The target is the baseplate assembly protein from Gammaproteobacteria.

Target sequence: MHGVDRYSGRVLDDVEHVKQSIKDILTTPIGTRVQLRAYGSRLFEYIDKPMNNENVIQIILASAEAIDTWEPRVKLTRVLPTVSDSGRLNIDVEFTYQPNGKPAQLRGVML

Starting nanobody (VHH), numbered sequentially along the chain: EVQLAESGGGLVEPGGSLRLSCAASGRNIRILLMGWGRQAPGKQRELVATILEDGSTDYVDSVKGRFTISRDNAKNTVYLQMNSLKPEDTAVYYCNAIYQDRGGTLSFSWGQGTQVTVSS

Predicted complex (target, then binder):
Amino acid sequence: MHGVDRYSGRVLDDVEHVKQSIKDILTTPIGTRVQLRAYGSRLFEYIDKPMNNENVIQIILASAEAIDTWEPRVKLTRVLPTVSDSGRLNIDVEFTYQPNGKPAQLRGVML
Amino acid sequence: EVQLAESGGGLVEPGGSLRLSCAASGRNIRILLMGWGRQAPGKQRELVATILEDGSTDYVDSVKGRFTISRDNAKNTVYLQMNSLKPEDTAVYYCNAIYQDRGGTLSFSWGQGTQVTVSS
């Protein structure tokens, strides 16, 4: 606990910060963050490729690897990639938020 | 949608061996990939080994030559043969699968885990 934890709303803010962190991890190409070049995901290798099973498997593995590496407050339980109406890659994530042990989800991570 | 049941964990001395297994079950599913991850105390979960439908395998460098992943298509079961075990291999081992449902959608799921402890 930090020294400013006197507000009940802080727990909700922490989950929303984790969701933003997951979004940032998935949407940052590896090598583009100047002070931490390993940060991010390799998802951008697959944006222009056909959405066959082989490529979708790689999208799933890349998502899981990135989240497990860079967001320690989350225990990932499910990854669901889909294609939006506009043809963009959409990723939905289900996880356990480890500080409170409760399930949470993040939908609509668009690349 | 898919149920993953891990077994085979336990306590073993350094240099010993264990064989983990994981059975996948569910209605109207096709298992495209099965694999194993692990989470050591105080560390993040890492993928350890995967095996595709076509038998292609991949391993994290720290286990190459010591761990072997295999799959029994008739039982929808994946195995992890773990040889030359080290204390550093102590972790909860989680089965994972990428599966295709009736509608053709691919999803990724993790099991509950099985404890492996390597100590004298």
């Amino acid at each position: 606990m930090h020294g400013v934890d006197r507000y009940s709303g802080r727990v909700l803010d922490d989950v929303e910060h984790v969701k933003q962190s997951i979004k940032d991890i998935l949407t940052t190409p590896i090598g583009t963050r100047v002070q931490l070049r390993a940060y991010g995901s390799r998802l951008f290798e697959y944006i222009d490729k056909p959405m066959n099973n082989e490529n979708v498997i790689q999208i799933i593995l890349a998502s899981a690897e990135a989240i497990d590496t860079w967001e320690p407050r989350v225990k990932l339980t499910r990854v669901l990639p889909t294609v939006s109406d506009s043809g963009r890659l959409n990723i939905d994530v289900e996880f356990t938020y480890q500080p409170n042990g409760k399930p949470a989800q993040l939908r609509g991570v668009m690349l | 949608e898919v149920q993953l049941a891990e077994s085979g964990g336990g306590l073993v001395e350094p240099g010993g061996s264990l064989r983990l297994s994981c059975a996948a079950s569910g209605r109207n599913i096709r298992i495209l990939l099965m694999g194993w991850g692990r989470q050591a105390p105080g560390k993040q979960r890492e993928l350890v080994a995967t095996i595709l439908e076509d038998g292609s395998t991949d391993y994290v460098d720290s286990v190459k030559g010591r761990f072997t992943i295999s799959r029994d298509n008739a039982k929808n079961t994946v195995y992890l043969q773990m040889n030359s075990l080290k204390p550093e291999d102590t972790a909860v081992y989680y089965c994972n699968a990428i599966y295709q449902d009736r509608g053709g959608t691919l999803s990724f799921s993790w099991g509950q885990g099985t404890q492996v402890t390597v100590s004298s």

All structures and binding outcomes described here were predicted by computation, and none was measured in an experiment.

## Design 1: L33Y, L52I, I98Y

This design changed each of the binder's three CDR loops, through L33Y, L52I and I98Y. Ile98 in CDR3 had rested against Ile57, Ile60 and Leu61 on a target helix. Leu33 in CDR1 had grazed the same patch, while Leu52 in CDR2 had no lasting contact.

Predicted binding was greatly reduced, and the starting nanobody remained the current lead. No reliable complex emerged. Two tyrosines may have crowded the aliphatic patch, though the edits could not be judged separately.

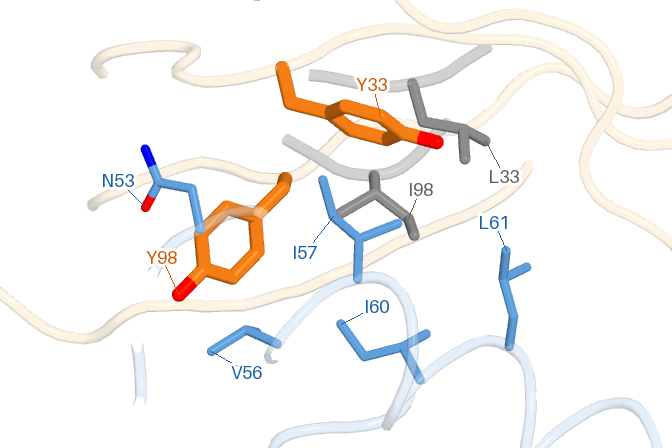
I98Y and L33Y near target Ile57, Ile60 and Leu61, with old side chains gray, new ones orange and target residues blue. In every panel, a dashed line is a polar contact in that particular model; the text counts only contacts that most of the models share.

## Design 2: I98P, T105N, F108K

I98P, T105N and F108K all fell in CDR3. Besides Ile98 on the helix, they replaced Thr105, which brushed target Leu80, and Phe108, which lay against target Ile60, Ala64 and Val79 and shared a backbone hydrogen bond with that valine.

The set was computed to be highly unfavorable, and the binder could not be placed with confidence. Proline may have distorted the loop, and lysine would have been costly to bury among nonpolar residues.

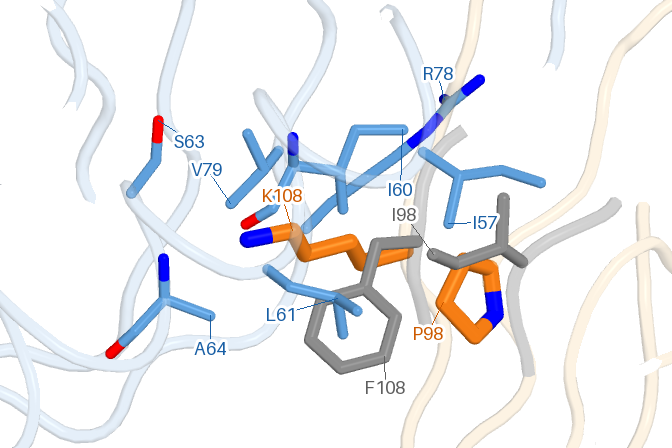
F108K and I98P, laid onto the earlier design's pose, near target Ile57, Ile60, Ala64 and Val79.

## Design 3: Q100V

Q100V replaced a CDR3 glutamine that only just reached target Asn53.

The edit was expected to reduce affinity and was dropped. Val100 made no consistent contact with the target. So faint a lost contact hardly explained the result, although a branched valine might also have altered the loop's shape.

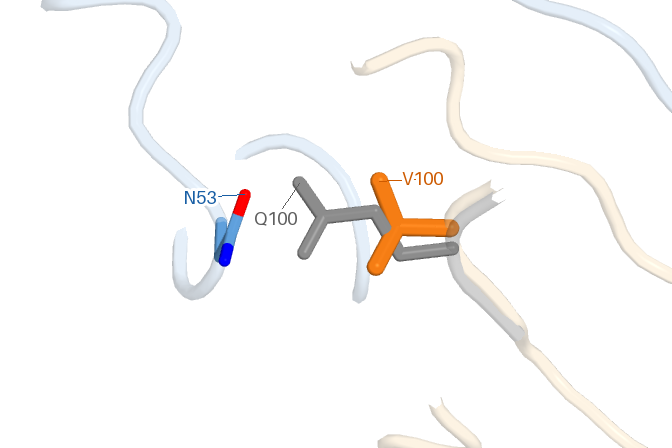
Q100V beside target Asn53.

## Design 4: F108Q

F108Q put a polar amide in place of the CDR3 ring that covered target Ile60, Ala64 and Val79.

Predicted binding fell sharply, leaving no trustworthy model of the complex. Glutamine could in principle have kept the backbone hydrogen bond to target Val79, so the loss suggested that this site also needed a hydrophobic side chain.

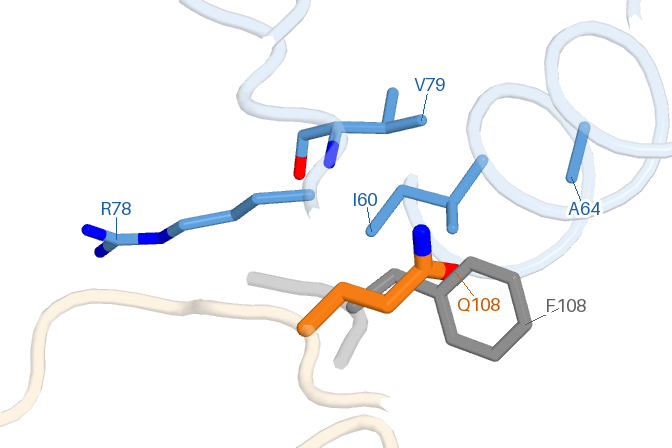
F108Q, laid onto the earlier design's pose, near target Ile60, Ala64 and Val79.

## Design 5: L106V

L106V shortened a CDR3 leucine that leaned on target Asn53 and Val56.

Predicted binding was essentially unchanged, and the current lead was retained. Val106 still met target Val56 but no longer Asn53, while the binder's framework Trp110 gained a hydrogen bond to the backbone of target Leu76. These changes may have offset each other, or the lost contact may have mattered little.

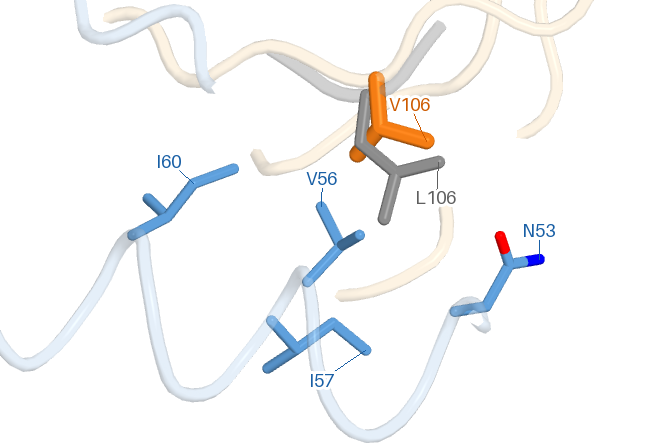
L106V near target Asn53 and Val56.

## Design 6: I98L

I98L exchanged the CDR3 isoleucine seated on target Ile57, Ile60 and Leu61 for its isomer.

The swap was expected to reduce affinity severely, and no dependable binding geometry was found. Since size and hydrophobicity hardly changed, shape was the likely cause. Isoleucine branches at the beta carbon, next to the backbone, which may have suited the helix surface or steadied the base of the loop.

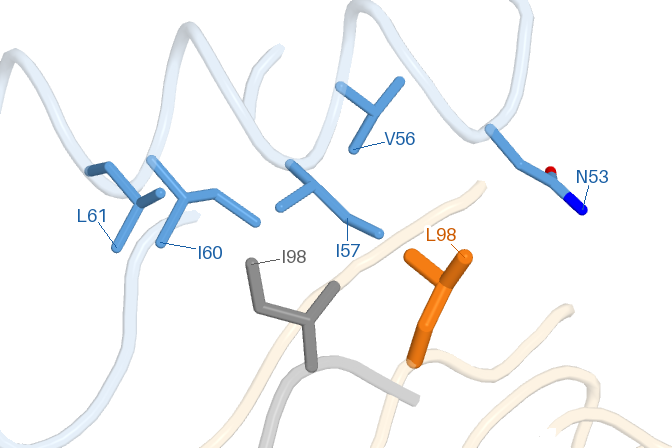
I98L near target Ile57, Ile60 and Leu61.

## Design 7: L33W, Y99D, S109Y

L33W in CDR1 accompanied Y99D and S109Y in CDR3. The old residues had touched the target only lightly: Leu33 at its Ile57 and Leu61, Tyr99 at its Arg78, and Ser109 at its Thr77 and Arg78.

This combination was computed to be strongly unfavorable and gave no convincing complex. The two larger aromatics may have lacked room, outweighing any attraction between the new aspartate and target Arg78.

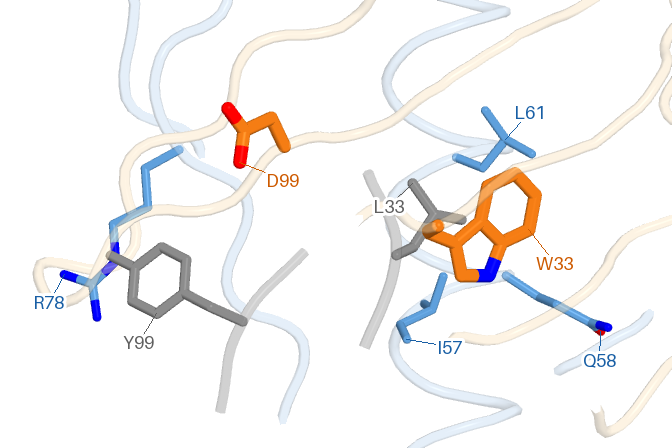
L33W and Y99D near target Ile57, Leu61 and Arg78.

## Design 8: D101T, S107A, S109T

D101T, S107A and S109T altered three polar CDR3 residues. Asp101 had no regular partner, Ser107 hydrogen-bonded to target Arg78, and Ser109 skimmed Thr77 and Arg78 on the target's strand.

Predicted binding was improved, and all three edits entered the current lead. Thr109 formed a hydrogen bond to the backbone of target Thr77. Ala107 gave up the serine's bond and sat loosely by target Ile60 and Arg78 through Leu80, while Thr101 just reached target Arg78. Threonine favors extended backbones and may have helped align CDR3 with the strand, but no edit was tested alone.

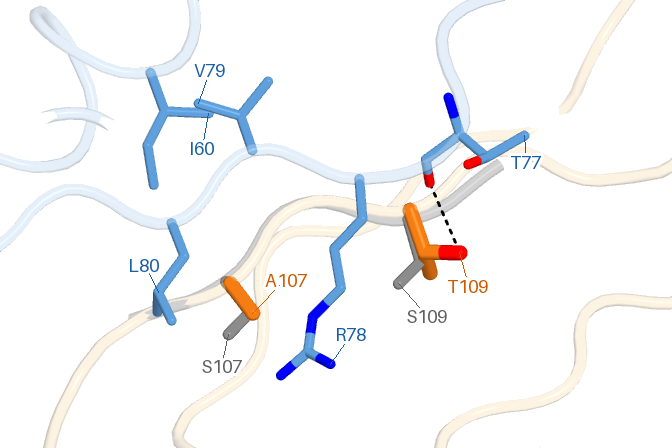
S107A and S109T along target Thr77, Arg78, Val79 and Leu80.

## Design 9: L32V, I98T, F108I

L32V, I98T and F108I made three side chains smaller. Leu32 in CDR1 had contacted target Asn53 and Ile57, while Ile98 and Phe108 had covered the hydrophobic surface around target Ile60.

Expected affinity stayed about level, so the edits were not adopted. Val32 and Thr98 made only glancing contacts, and Ile108 held target Ile60 and Val79, backbone bond included. Elsewhere, binder Tyr99 gained a hydrogen bond to target Arg78, and binder Ala107 and Trp110 settled against target Leu80 and Ala64, respectively. These gains may have compensated, with threonine perhaps tolerated because it preserved beta branching.

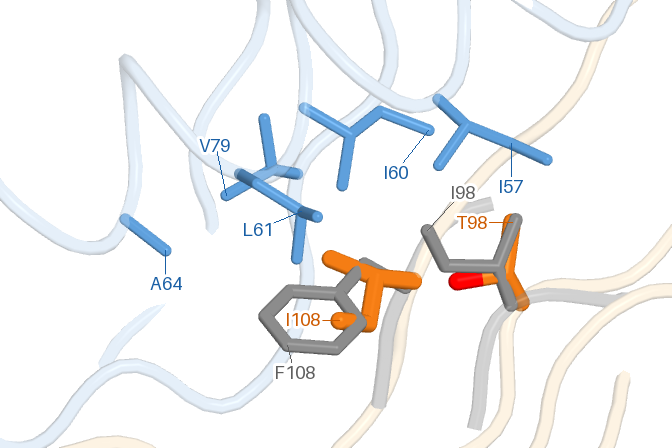
F108I and I98T near target Ile57, Ile60, Ala64 and Val79.

## Design 10: L32K, T105P, L106F

L32K replaced the CDR1 leucine against target Asn53 and Ile57. In CDR3, T105P replaced a threonine lightly touching target Leu80 and Thr82, and L106F the leucine on target Asn53 and Val56.

A large reduction in affinity was predicted. Pro105 pressed closer to the threonine's partners and Phe106 kept the leucine's, whereas Lys32 made only slight contact. A charge beside target Ile57 or a loop stiffened by proline might have been responsible, but the contacts did not settle it.

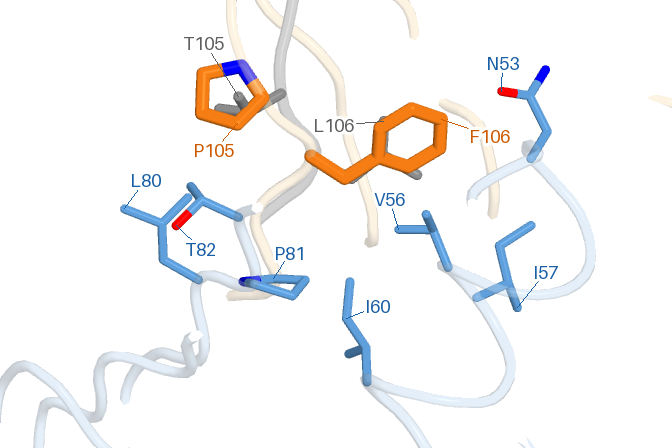
L106F and T105P near target Asn53, Val56, Leu80 and Thr82.

## Design 11: L106S, F108W, T109S

L106S, F108W and T109S changed three CDR3 contacts: the leucine on target Asn53 and Val56, the ring on target Ile60, Ala64 and Val79, and the threonine bonded to target Thr77.

Together they were computed to be unfavorable. Ser106 merely skirted the target, and Ser109 lacked the threonine's hydrogen bond. Trp108 lay on target Ile60 and Ala64 and kept the backbone bond to Val79. Looser contacts from the serines and the bulk of tryptophan could each have contributed.

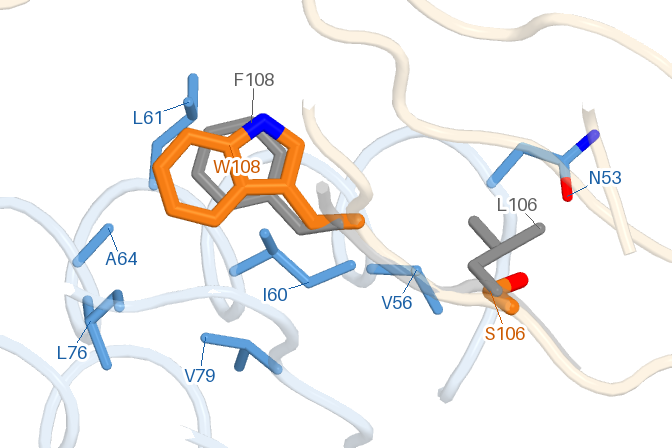
F108W and L106S near target Val56, Ile60, Ala64 and Val79.

## Design 12: I98M, Q100Y, T109S

I98M, Q100Y and T109S replaced the CDR3 isoleucine on the target helix, the glutamine near target Asn53, and the threonine bonded to target Thr77.

Predicted binding was much reduced, and the binder's position was too uncertain to assign contacts. Loss of beta branching at position 98 was a plausible cause, given I98L, though the other edits may have added to it.

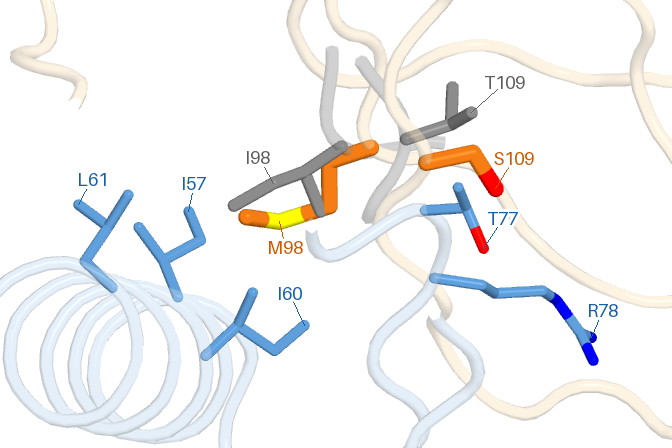
I98M and T109S near target Ile57, Ile60, Leu61 and Thr77.

## Design 13: F108W

F108W, this time alone, enlarged the CDR3 ring facing target Ile60, Ala64 and Val79.

It was expected to reduce affinity substantially. Trp108 retained those partners and the backbone bond, but binder Ile98 lost its packing against target Leu61. The larger ring probably disturbed the neighboring fit, a reminder to look beyond the edited residue.

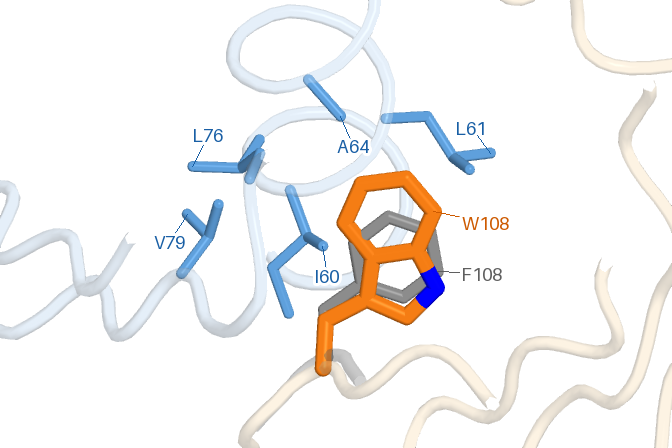
F108W near target Ile60, Leu61, Ala64 and Val79.

## Design 14: I98L, Q100G, A107D

I98L and Q100G revisited the CDR3 residues on the target helix and near its Asn53. A107D replaced the alanine loosely touching target Ile60 and Arg78 through Leu80.

The result was computed to be very unfavorable, with no credible bound arrangement. I98L had done similar damage alone and may have been sufficient here, so little could be learned about the glycine or aspartate.

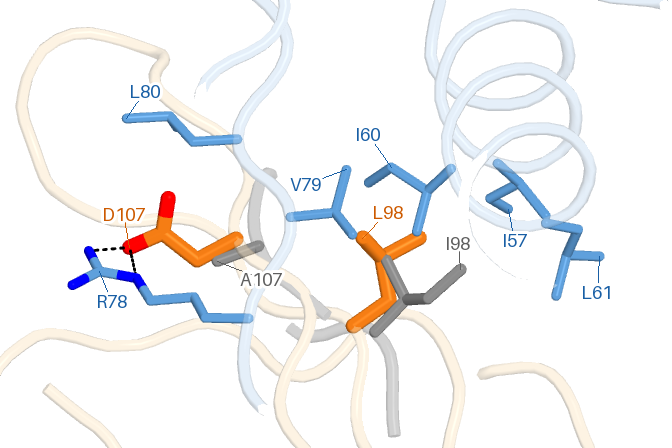
I98L and A107D near target Ile57, Ile60, Arg78 and Leu80.

## Design 15: L106Y

L106Y introduced a hydroxyl-bearing ring where the CDR3 leucine met target Asn53 and Val56.

The edit was expected to enhance affinity and joined the current lead. Tyr106 kept both partners, hydrogen-bonded to target Asn53 and reached target Pro81, while binder Ala107 closed onto target Leu80. Tyrosine seemed to suit this mixed site by offering both nonpolar surface and a polar group.

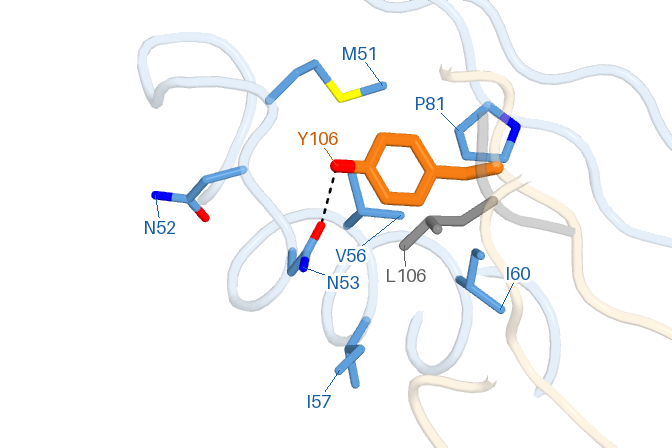
L106Y near target Asn53, Val56 and Pro81.

## Design 16: I29L, Y106L, F108M

I29L changed a CDR1 residue with no persistent target contact. Y106L removed the tyrosine on target Asn53, Val56 and Pro81, and F108M replaced the ring on target Ile60, Ala64 and Val79.

Predicted binding was improved, making this the current lead. Leu29 stayed out of contact, and Leu106 lost the tyrosine's extra interactions. Met108 lay against target Ile60 and Leu61 and kept the backbone bond to Val79. Binder Trp110 gained packing against target Arg78 and Val79 but lost a backbone bond with Thr77. Flexible methionine may have allowed a closer fit, although its effect was not isolated.

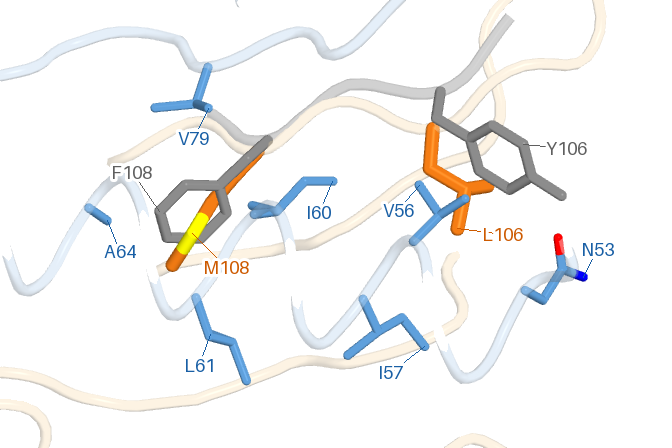
Y106L and F108M near target Asn53, Val56, Ile60, Leu61 and Val79.

## The overall best design

Design 16 was the best overall, with predicted binding greatly improved over the start. It carried I29L, D101T, S107A, F108M and S109T.

Final sequence: EVQLAESGGGLVEPGGSLRLSCAASGRNLRILLMGWGRQAPGKQRELVATILEDGSTDYVDSVKGRFTISRDNAKNTVYLQMNSLKPEDTAVYYCNAIYQTRGGTLAMTWGQGTQVTVSS

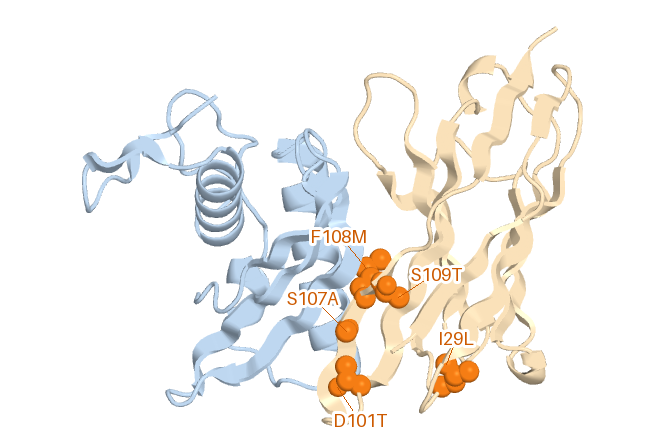
The whole final complex, with the target pale blue, the binder pale orange and side chains that differ from the start as orange spheres.

## What the predictions favored

The predictions favored a CDR3 that covered the target's hydrophobic helix face at Ile57, Ile60 and Leu61 while hydrogen-bonding to its strand at Thr77, Arg78 and Val79. In the confidently modelled final complex, binder Leu32 and Trp110 extended the packing. The unedited framework residues Gln44, Arg45 and Tyr94 respectively added a contact with target Thr69, a salt bridge to Asp68 and a hydrogen bond to Lys75.

On the binder, position 98 favored beta-branched isoleucine, and 108 a moderately sized hydrophobic residue such as methionine or phenylalanine. Position 106 was more permissive, with valine matching leucine and tyrosine surpassing it as single edits. Alanine at 107 and threonine at 109 were favored together with Thr101.

The predictions argued against leucine at 98, valine at 100, and polar residues or tryptophan at 108. Bulky aromatics at 33, lysine at 32 and prolines in CDR3 were also suspect, though they appeared only alongside other edits.